Shaping an antibody against a bacterial DUF4440 protein

An asparagine on a loop of the target, a bacterial DUF4440 domain-containing protein, sat where the two chains of the starting antibody met. The heavy chain hydrogen-bonded to it, and light-chain side chains gathered around it. All structures, and the effect of every substitution, were predicted by computer rather than measured.

Target sequence: MMSDLRVYDLSPEQQDLWKRVNDLWSLSMERNAEKIRSTLHPRYMGWDMNSPVPHDRETAVQSVLGDSPVVVDYQLRPLSIEVYDHVAGIVHYTYSATVAPKGATSFRVSGKWTEIYLKQGDQWVMIGVSGRPDHV

Starting antibody variable domains: VH: EVQLVQSGAEVKKPGSSVKVSCKASGGDVKGSVISWVRQAPGQGLEWMGVISYLTGITNYAQKFQGRVTITADESTSTAYMELSSLRSEDTAVYYCARGFPWLPILVYWGQGTLVTVSS VL: NFMLTQPHSVSESPGKTVTISCTRSSGSIGDGFVQWYQQRPGSAPTTVIYEPNDRPSGVPDRFSGSIDSSSNSASLTISGLKTEDEADYYCQSFDFSLLITVFGGGTKLTVL

Folding the sequences together gives this model.
Amino acid sequence: MMSDLRVYDLSPEQQDLWKRVNDLWSLSMERNAEKIRSTLHPRYMGWDMNSPVPHDRETAVQSVLGDSPVVVDYQLRPLSIEVYDHVAGIVHYTYSATVAPKGATSFRVSGKWTEIYLKQGDQWVMIGVSGRPDHV
Amino acid sequence: EVQLVQSGAEVKKPGSSVKVSCKASGGDVKGSVISWVRQAPGQGLEWMGVISYLTGITNYAQKFQGRVTITADESTSTAYMELSSLRSEDTAVYYCARGFPWLPILVYWGQGTLVTVSS
Amino acid sequence: NFMLTQPHSVSESPGKTVTISCTRSSGSIGDGFVQWYQQRPGSAPTTVIYEPNDRPSGVPDRFSGSIDSSSNSASLTISGLKTEDEADYYCQSFDFSLLITVFGGGTKLTVL
């Protein structure tokens, strides 16, 4: 087991945050722009580290429109899950996924994400993400 | 099916400029990037730069900085590469290639445009 | 930035195996993801290997890719060579500090 998080019990809040991360990956497979927008804070800023600059919420939403690759399946492995004062969360994790660009052959991609969340009401809302493809 | 169709061959004089177009069809280009890659006769592939359709953000290889301008028009799904101050060594086939901002690979390629620079 | 070095040419007989190397000059070969392209005369390049060993549909399983950290190189291996494999082959990687795409110099494969 690469992650040692099972050696330490996750708190209920940590479990909820990790579930949110998994739920968003599952949601992204539906490729629904309005559902994706609802998961992002209005002042969200993300950064794909192969891009020179961060992107805002509408850029993130619009980037899933059109021919962007479909996630066919995925596996996530948490490296750390931290919750602060019941309102902020940071998750570092690795991913491995099969992606299928429109009209092209599917292939495996892996990498690392850091995602940052605020709790608004009963839901974790993403305020930022940074990461890149990498060997995991 | 996604296709990248480039403008036709051009013959140019030294010191002039050329603008090559690359139109995407059979799909929606939102969320993709276009790279320009050239190949001089008998030589290898040389990356020139990239543009995001959505943001218009560009990055250029140092060798071409100051001479190349890459633009995109999302409404027509067309990207352009303009190379100025042409020299005979700029004679090459110019390719556009489409990728995605989160993954630095080239998935779709245009057919190529021969640009000949001769006095 | 870094360079990717390939042998200028390689040749081998039908049915045999050839390996084309792609050596990174600085930084780790594993940092930039390596793809391999095939280019036949008069045609645009086509992908034969996505990092490090995924094949697009239609590419025979006799094409494979690998990474060797000790030599700081990637390799394309083509087993069971056929005359149709005669082409130019390019490796490609990405420089995440400069945000540029880097191609190897290309290798001409001749099948005798």
């Amino acid at each position: 087991m690469m992650s040692d998080l099972r050696v330490y019990d996750l708190s209920p809040e940590q479990q909820d945050l990790w579930k949110r991360v998994n739920d968003l990956w599952s949601l992204s497979m539906e490729r629904n722009a309005e559902k994706i927008r609802s998961t992002l804070h209005p002042r969200y800023m993300g950064w794909d580290m192969n891009s020179p600059v961060p992107h805002d919420r509408e850029t993130a939403v619009q980037s899933v429109l059109g021919d962007s690759p479909v996630v066919v399946d995925y596996q996530l492995r948490p490296l750390s899950i931290e919750v602060y004062d019941h309102v902020a969360g940071i998750v570092h994790y690795t991913y491995s996924a099969t992606v299928a660009p429109k009209g092209a052959t599917s292939f495996r991609v892996s990498g690392k994400w850091t995602e940052i969340y605020l709790k608004q009401g009963d839901q974790w809302v993403m305020i930022g993400v940074s990461g890149r493809p990498d060997h995991v | 099916e996604v296709q990248l169709v480039q403008s036709g061959a051009e013959v140019k004089k030294p010191g002039s400029s050329v603008k090559v177009s690359c139109k995407a069809s059979g799909g929606d280009v939102k969320g993709s990037v276009i790279s320009w890659v050239r190949q001089a006769p008998g030589q290898g592939l040389e990356w020139m730069g990239v543009i995001s359709y959505l943001t218009g953000i560009t990055n250029y290889a140092q060798k071409f900085q100051g001479r190349v301008t890459i633009t995109a028009d999302e409404s027509t799904s067309t990207a352009y590469m303009e190379l100025s101050s042409l020299r005979s060594e700029d004679t090459a086939v110019y390719y556009c290639a489409r990728g995605f901002p989160w993954l630095p690979i080239l998935v779709y390629w245009g057919q190529g445009t021969l640009v000949t620079v001769s006095s | 930035n870094f360079m990717l070095t390939q042998p200028h040419s390689v040749s081998e007989s039908p049915g045999k195996t050839v390996t084309i190397s792609c050596t990174r000059s600085s930084g780790s070969i594993g940092d930039g993801f390596v793809q391999w392209y095939q280019q036949r005369p008069g045609s645009a390049p086509t992908t034969v290997i996505y990092e490090p060993n995924d094949r697009p549909s239609g590419v025979p399983d006799r094409f494979s890719g690998s990474i060797d950290s000790s030599s700081n190189s990637a390799s394309l291996t083509i087993s069971g060579l056929k005359t149709e494999d005669e082409a130019d082959y390019y490796c490609q990687s990405f420089d995440f500090s400069l945000l540029i795409t880097v191609f190897g110099g290309g290798t001409k494969l001749t099948v005798l």

Numbering runs sequentially along each chain. Antibody residues are marked heavy or light, and all others belong to the target. Each candidate was built from, and compared with, the best design so far, called the parent sequence.

Candidate 1 changed light leucine 99 to alanine in CDR-L3, where the leucine lay against target Asn50, Ser51 and Pro52. It ranked higher and became the parent sequence. Alanine kept Ser51 and Pro52, while heavy Asn59 reached Pro52 and light Phe96 reached Pro133. Less bulk may have let these neighbours settle closer.

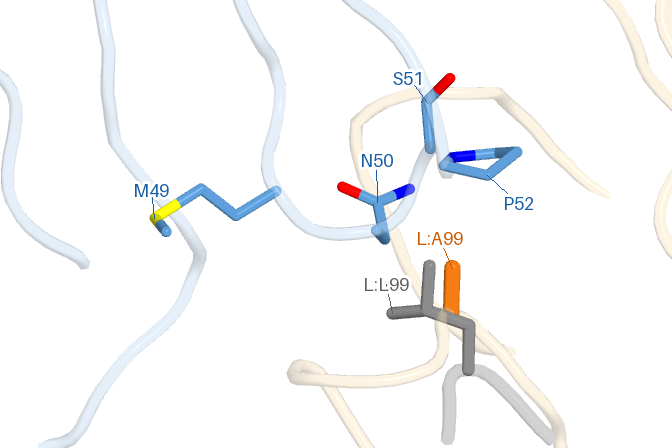
Light leucine 99 to alanine, with the old side chain gray, the new one orange, and target Asn50, Ser51 and Pro52 blue. Each close-up shows one of several predicted models, with close polar atoms joined by dashes; the text goes by what most predictions agree on, which may be fewer bonds.

Candidate 2 combined heavy glycine 27 to lysine, heavy glycine 31 to alanine and heavy isoleucine 105 to leucine. In CDR-H1, the first glycine grazed target Asp67 and Lys102, and the second Gln62 and Ser63; the CDR-H3 isoleucine rested on Phe107. The combination ranked far lower. Alanine met Ser63 and Ser68 and leucine kept Phe107, but lysine found no lasting partner, and heavy Asp28 lost a hydrogen bond to Asp67. Replacing glycines may have strained CDR-H1, though no substitution was isolated.

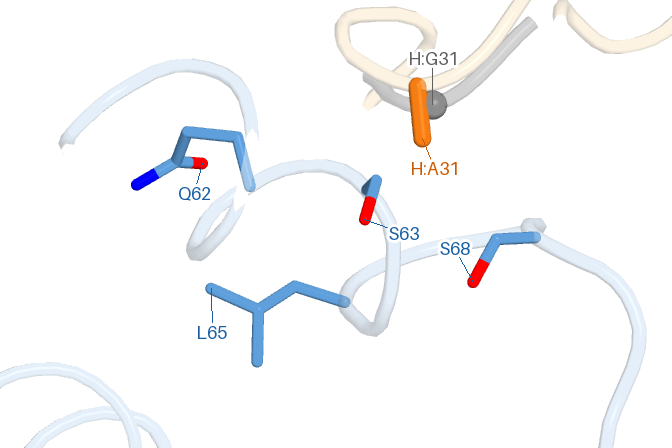
Heavy glycine 31 to alanine, beside target Gln62, Ser63 and Ser68.

Candidate 3 took heavy phenylalanine 100 to isoleucine. The CDR-H3 ring had covered target Ser68, Pro69 and Pro101. This one ranked far lower, and the antibody could not be placed reliably. A shorter, branched side chain probably could not replace a flat ring against those prolines.

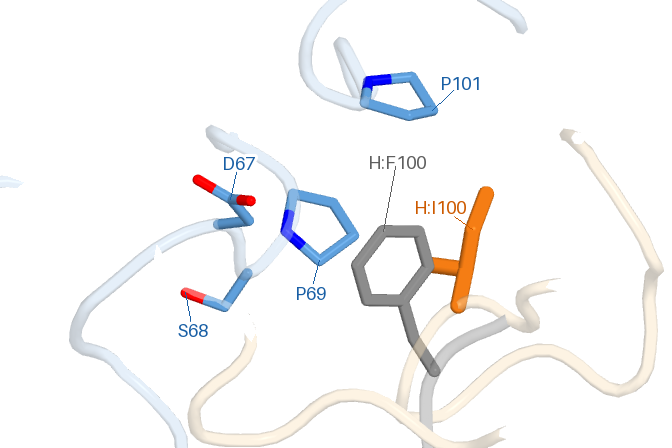
Heavy phenylalanine 100 to isoleucine, with target Ser68, Pro69 and Pro101.

Candidate 4 changed light phenylalanine 94 to serine in CDR-L3, where the ring leaned on target Asn50. It fell far below the parent sequence, with no dependable model of the complex. Serine was probably too small to support the asparagine's loop.

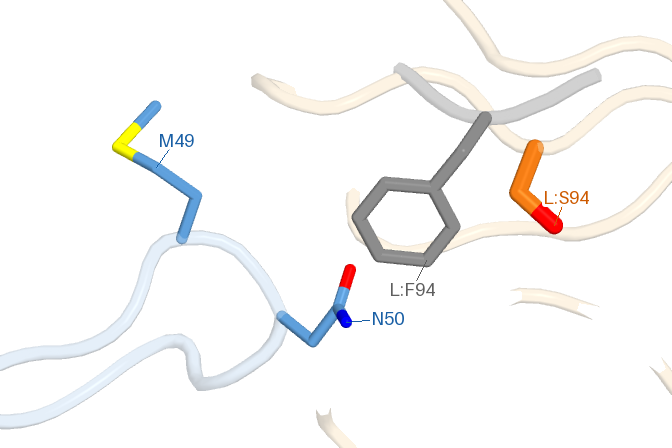
Light phenylalanine 94 to serine, near target Met49 and Asn50.

Candidate 5 switched heavy proline 101 to serine, at a CDR-H3 position with a backbone hydrogen bond to target Asn50. It ranked higher and was carried forward. The bond remained and no contact was added, so the contacts did not explain the gain; a freer backbone is one possibility.

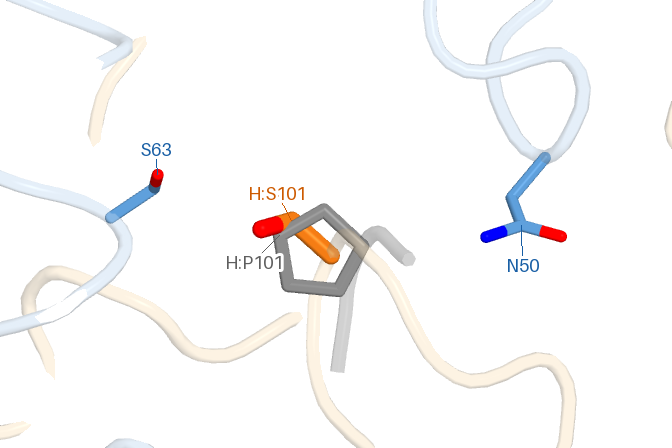
Heavy proline 101 to serine, with target Asn50 and Ser63.

Candidate 6 changed heavy glycine 27 to alanine, where CDR-H1 skimmed target Asp67 and Lys102. The result ranked lower. Alanine still brushed Asp67, but the salt bridge from heavy Arg98 to Asp67 disappeared. As in candidate 2, the loop may have needed glycine's flexibility to fit around that aspartate.

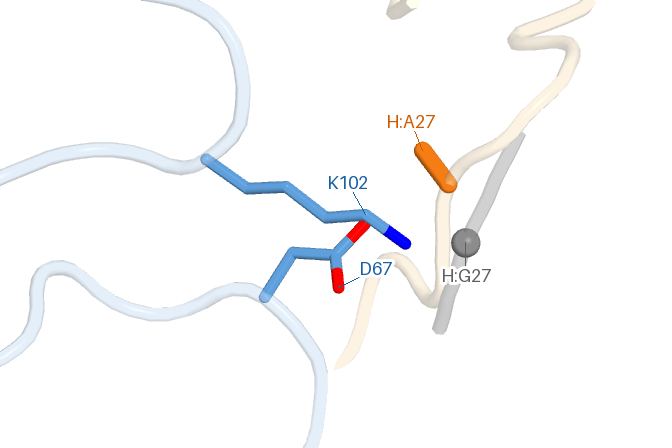
Heavy glycine 27 to alanine, near target Asp67 and Lys102.

Candidate 7 took heavy leucine 54 to isoleucine in CDR-H2, against Thr59 and Gln62 of a target helix. The ranking hardly moved, and leucine stayed. Isoleucine added Ser63 while heavy Ile57 lost Pro52, plausibly an even trade.

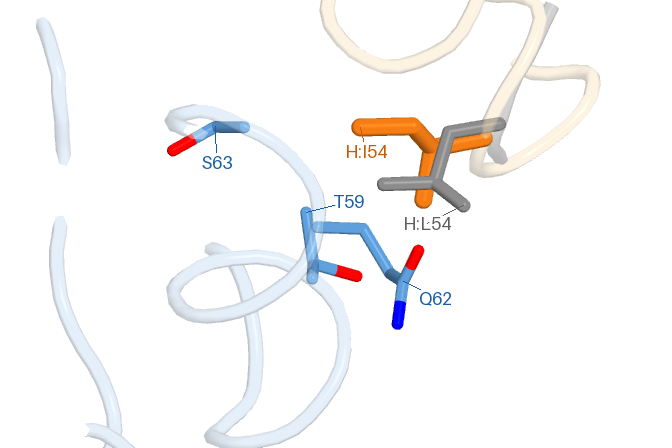
Heavy leucine 54 to isoleucine, beside target Thr59, Gln62 and Ser63.

Candidate 8 changed light aspartate 54 to leucine. The CDR-L2 aspartate had touched target Phe107 and hydrogen-bonded to the backbone of Arg108. It ranked lower. Leucine lay against Arg108, but its side chain could not hydrogen-bond, and light Tyr50 took over that role. Heavy Trp102 and heavy Pro104 also lost their hold on Asn50. A greasy group seemed less suited than an acidic one to this spot beside an arginine.

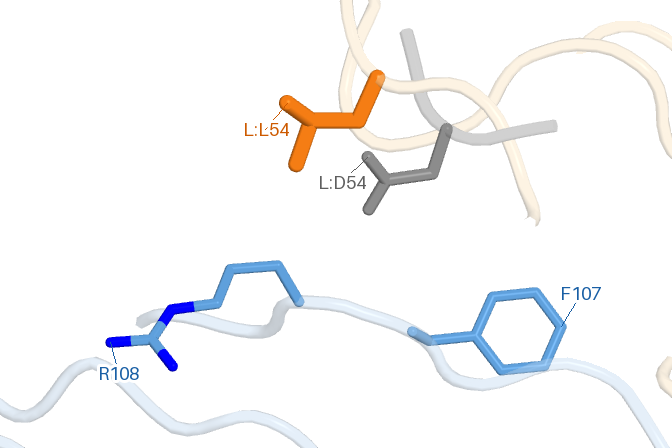
Light aspartate 54 to leucine, with target Phe107 and Arg108.

Candidate 9 switched heavy glycine 26 to histidine, at a CDR-H1 position just within reach of target Asp67 and Lys102. It ranked about level and was not kept. Histidine only grazed Asp67, suggesting room for a side chain but little for it to do.

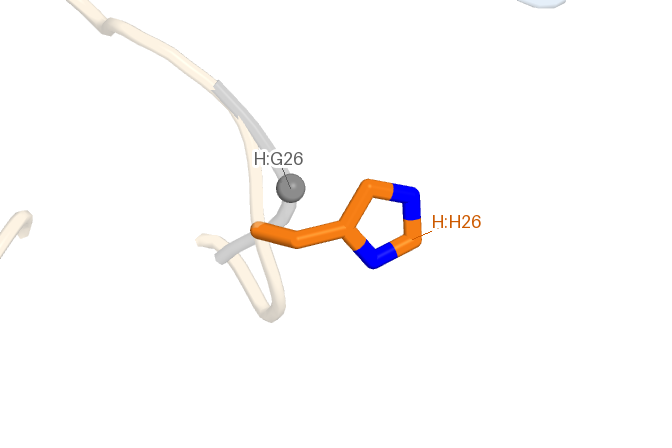
Heavy glycine 26 to histidine, with no target residue near enough to draw.

Candidate 10 combined heavy valine 107 to leucine, light glycine 30 to glutamate and light phenylalanine 96 to tyrosine. The CDR-H3 valine had brushed target Pro101 and Ala104, the CDR-L1 glycine made a backbone hydrogen bond to His135, and the CDR-L3 ring lay on Met49, Arg132 and Pro133. Together they ranked higher, and all three entered the parent sequence. Leucine sat firmly against Pro101 and Ala104, while the other two preserved their contacts. Its longer reach may have helped, but the credit could not be divided.

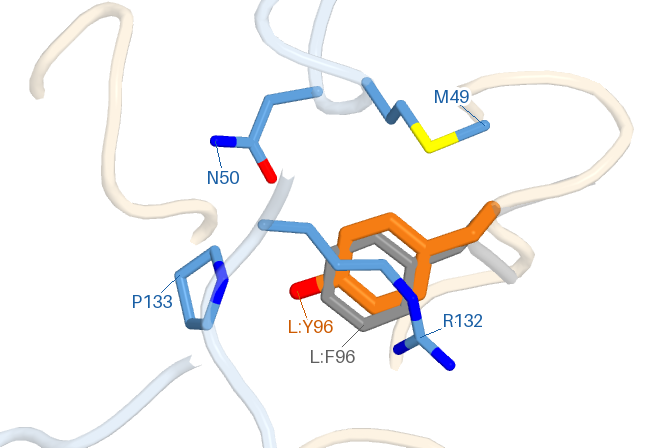
Light phenylalanine 96 to tyrosine, among target Met49, Arg132 and Pro133.

Candidate 11 joined heavy leucine 54 to phenylalanine, heavy asparagine 59 to tyrosine and heavy isoleucine 105 to alanine. The leucine had contacted target Thr59 and Gln62, the asparagine Pro52, and the isoleucine Phe107. The set ranked far lower and gave no trustworthy arrangement. New rings may have crowded CDR-H2, or alanine may have left a gap at Phe107.

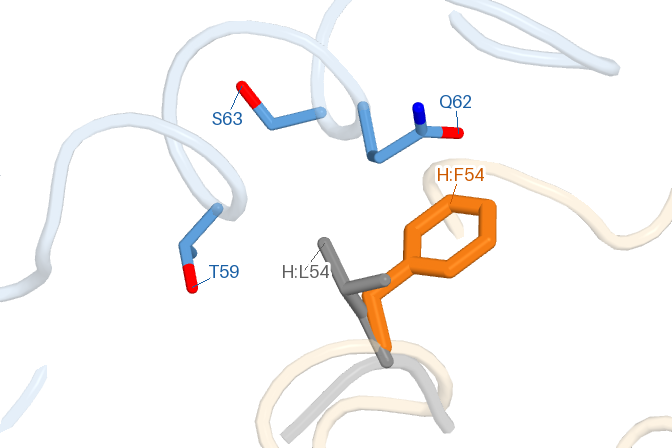
Heavy leucine 54 to phenylalanine, overlaid on the parent's pose beside target Thr59, Gln62 and Ser63.

Candidate 12 carried heavy lysine 30 to leucine, light phenylalanine 33 to glutamine and light phenylalanine 94 to lysine. The CDR-H1 lysine had touched target Gln62, the CDR-L1 ring spanned Pro133, Asp134 and His135, and the CDR-L3 ring met Asn50. A lower ranking followed. Leucine kept Gln62 and the new lysine hydrogen-bonded to the Asn50 backbone, but glutamine held only Pro133, and light Asp31 lost its salt bridge to Arg132. The lost aromatic surface may have outweighed the new bond.

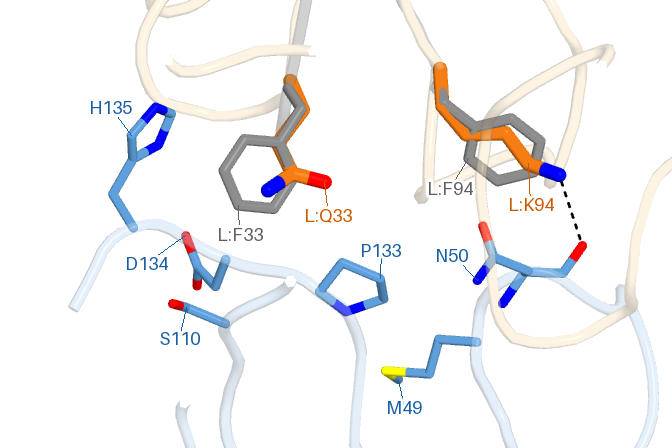
Light phenylalanine 33 to glutamine and light phenylalanine 94 to lysine, with target Asn50, Pro133 and His135.

Candidate 13 exchanged rings: heavy phenylalanine 100 to tryptophan, light phenylalanine 94 to tyrosine and light tyrosine 96 to phenylalanine. The first had rested on target Ser68 and Pro69, the second on Asn50, and the third on Met49, Arg132 and Pro133. It ranked lower. Those contacts survived, and the new tyrosine bonded to the Asn50 backbone, but light Asp31 traded its Arg132 salt bridge for a backbone hydrogen bond and light Gly32 released His135. The rings may jointly have shifted CDR-L1.

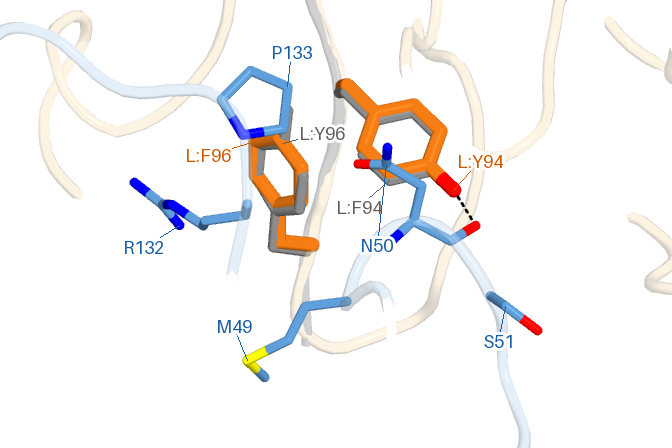
Light tyrosine 96 to phenylalanine and light phenylalanine 94 to tyrosine, near target Met49, Asn50 and Arg132.

Candidate 14 changed light aspartate 54 to glutamate, at the contact with target Phe107 and the Arg108 backbone. It ranked about the same, so aspartate remained. Glutamate only skimmed both residues, while light Ser57 settled against Thr105. Set beside candidate 8, this suggested that charge or polarity mattered more than the particular hydrogen bond.

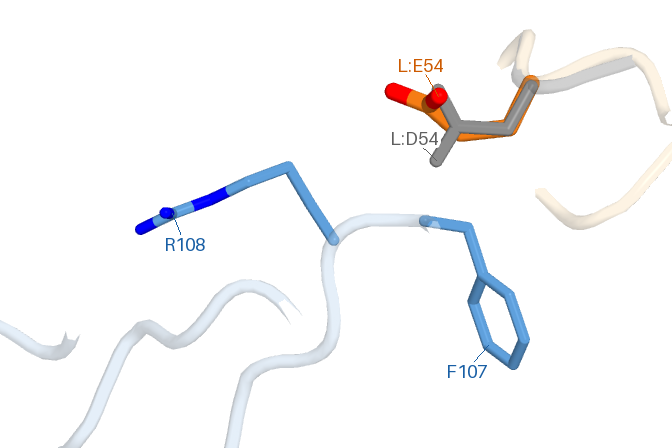
Light aspartate 54 to glutamate, beside target Phe107 and Arg108.

Candidate 15 took heavy isoleucine 105 to tyrosine, opposite target Phe107. The ranking was essentially unchanged, and the parent sequence stood. Tyrosine kept Phe107 while nearby contacts with Asn50 reshuffled, so either large side chain apparently served.

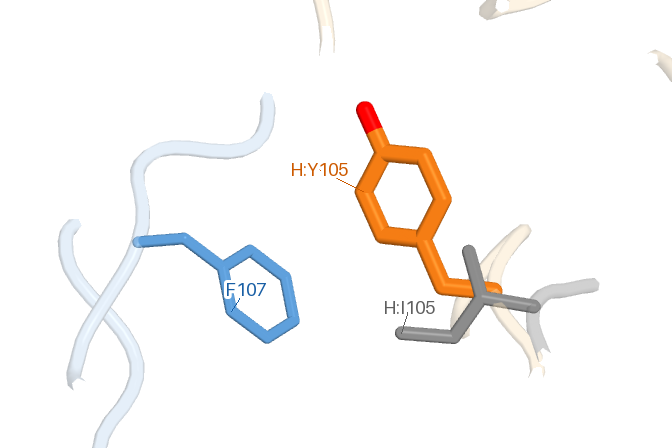
Heavy isoleucine 105 to tyrosine, with target Phe107.

Candidate 16 switched heavy proline 104 to isoleucine, where CDR-H3 pressed on target Asn50. It ranked far lower, leaving the antibody's placement uncertain. Proline restricts the backbone, and this one probably held the loop in shape.

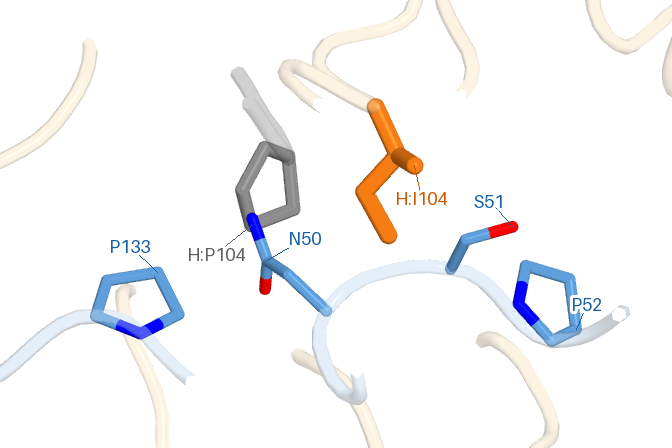
Heavy proline 104 to isoleucine, near target Asn50, Pro52 and Pro133.

Candidate 17 changed light tyrosine 96 to alanine, where the ring lay across target Met49, Arg132 and Pro133. Its rank dropped sharply. Alanine reached only Arg132, and both the light Asp31 salt bridge and the heavy Trp102 bond to Asn50 vanished. The ring likely bridged two stretches of the target and braced its neighbours.

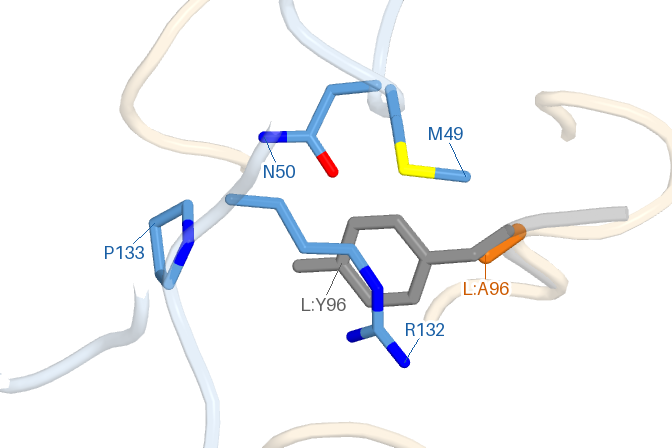
Light tyrosine 96 to alanine, with target Met49, Arg132 and Pro133.

Candidate 10 was the best overall, ranking far higher than the start, with a confidently predicted interface. Its new residues were heavy Ser101, heavy Leu107, light Glu30, light Tyr96 and light Ala99.

Final sequence: VH: EVQLVQSGAEVKKPGSSVKVSCKASGGDVKGSVISWVRQAPGQGLEWMGVISYLTGITNYAQKFQGRVTITADESTSTAYMELSSLRSEDTAVYYCARGFSWLPILLYWGQGTLVTVSS VL: NFMLTQPHSVSESPGKTVTISCTRSSGSIEDGFVQWYQQRPGSAPTTVIYEPNDRPSGVPDRFSGSIDSSSNSASLTISGLKTEDEADYYCQSFDYSLAITVFGGGTKLTVL

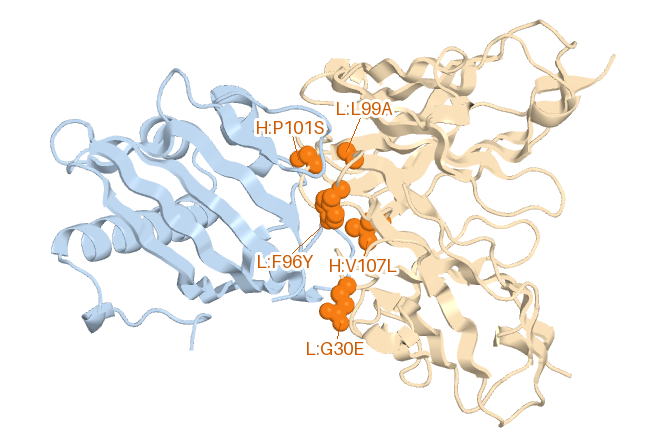
The final complex, with the target pale blue, the antibody pale orange and the substituted side chains as orange spheres.

For this target, the predictions favored aromatic rings at three places: heavy Phe100 on Ser68 and Pro69, light Phe94 on Asn50, and tyrosine or phenylalanine at light 96 across Met49, Arg132 and Pro133. Around the Asn50 loop, they preferred a small residue at light 99, serine at heavy 101 and proline at heavy 104. They also favored an acidic residue at light 54 near Arg108, and accepted isoleucine or tyrosine at heavy 105 against Phe107. Leucine at heavy 107 and phenylalanine at light 33 had support only from combined substitutions.

The changes to avoid, by the same predictions, were shrinking the three rings, replacing heavy Pro104 or heavy Gly27, and making light 54 hydrophobic. Candidates that lost the modelled salt bridge to target Asp67 or Arg132 ranked lower even when they gained contacts elsewhere.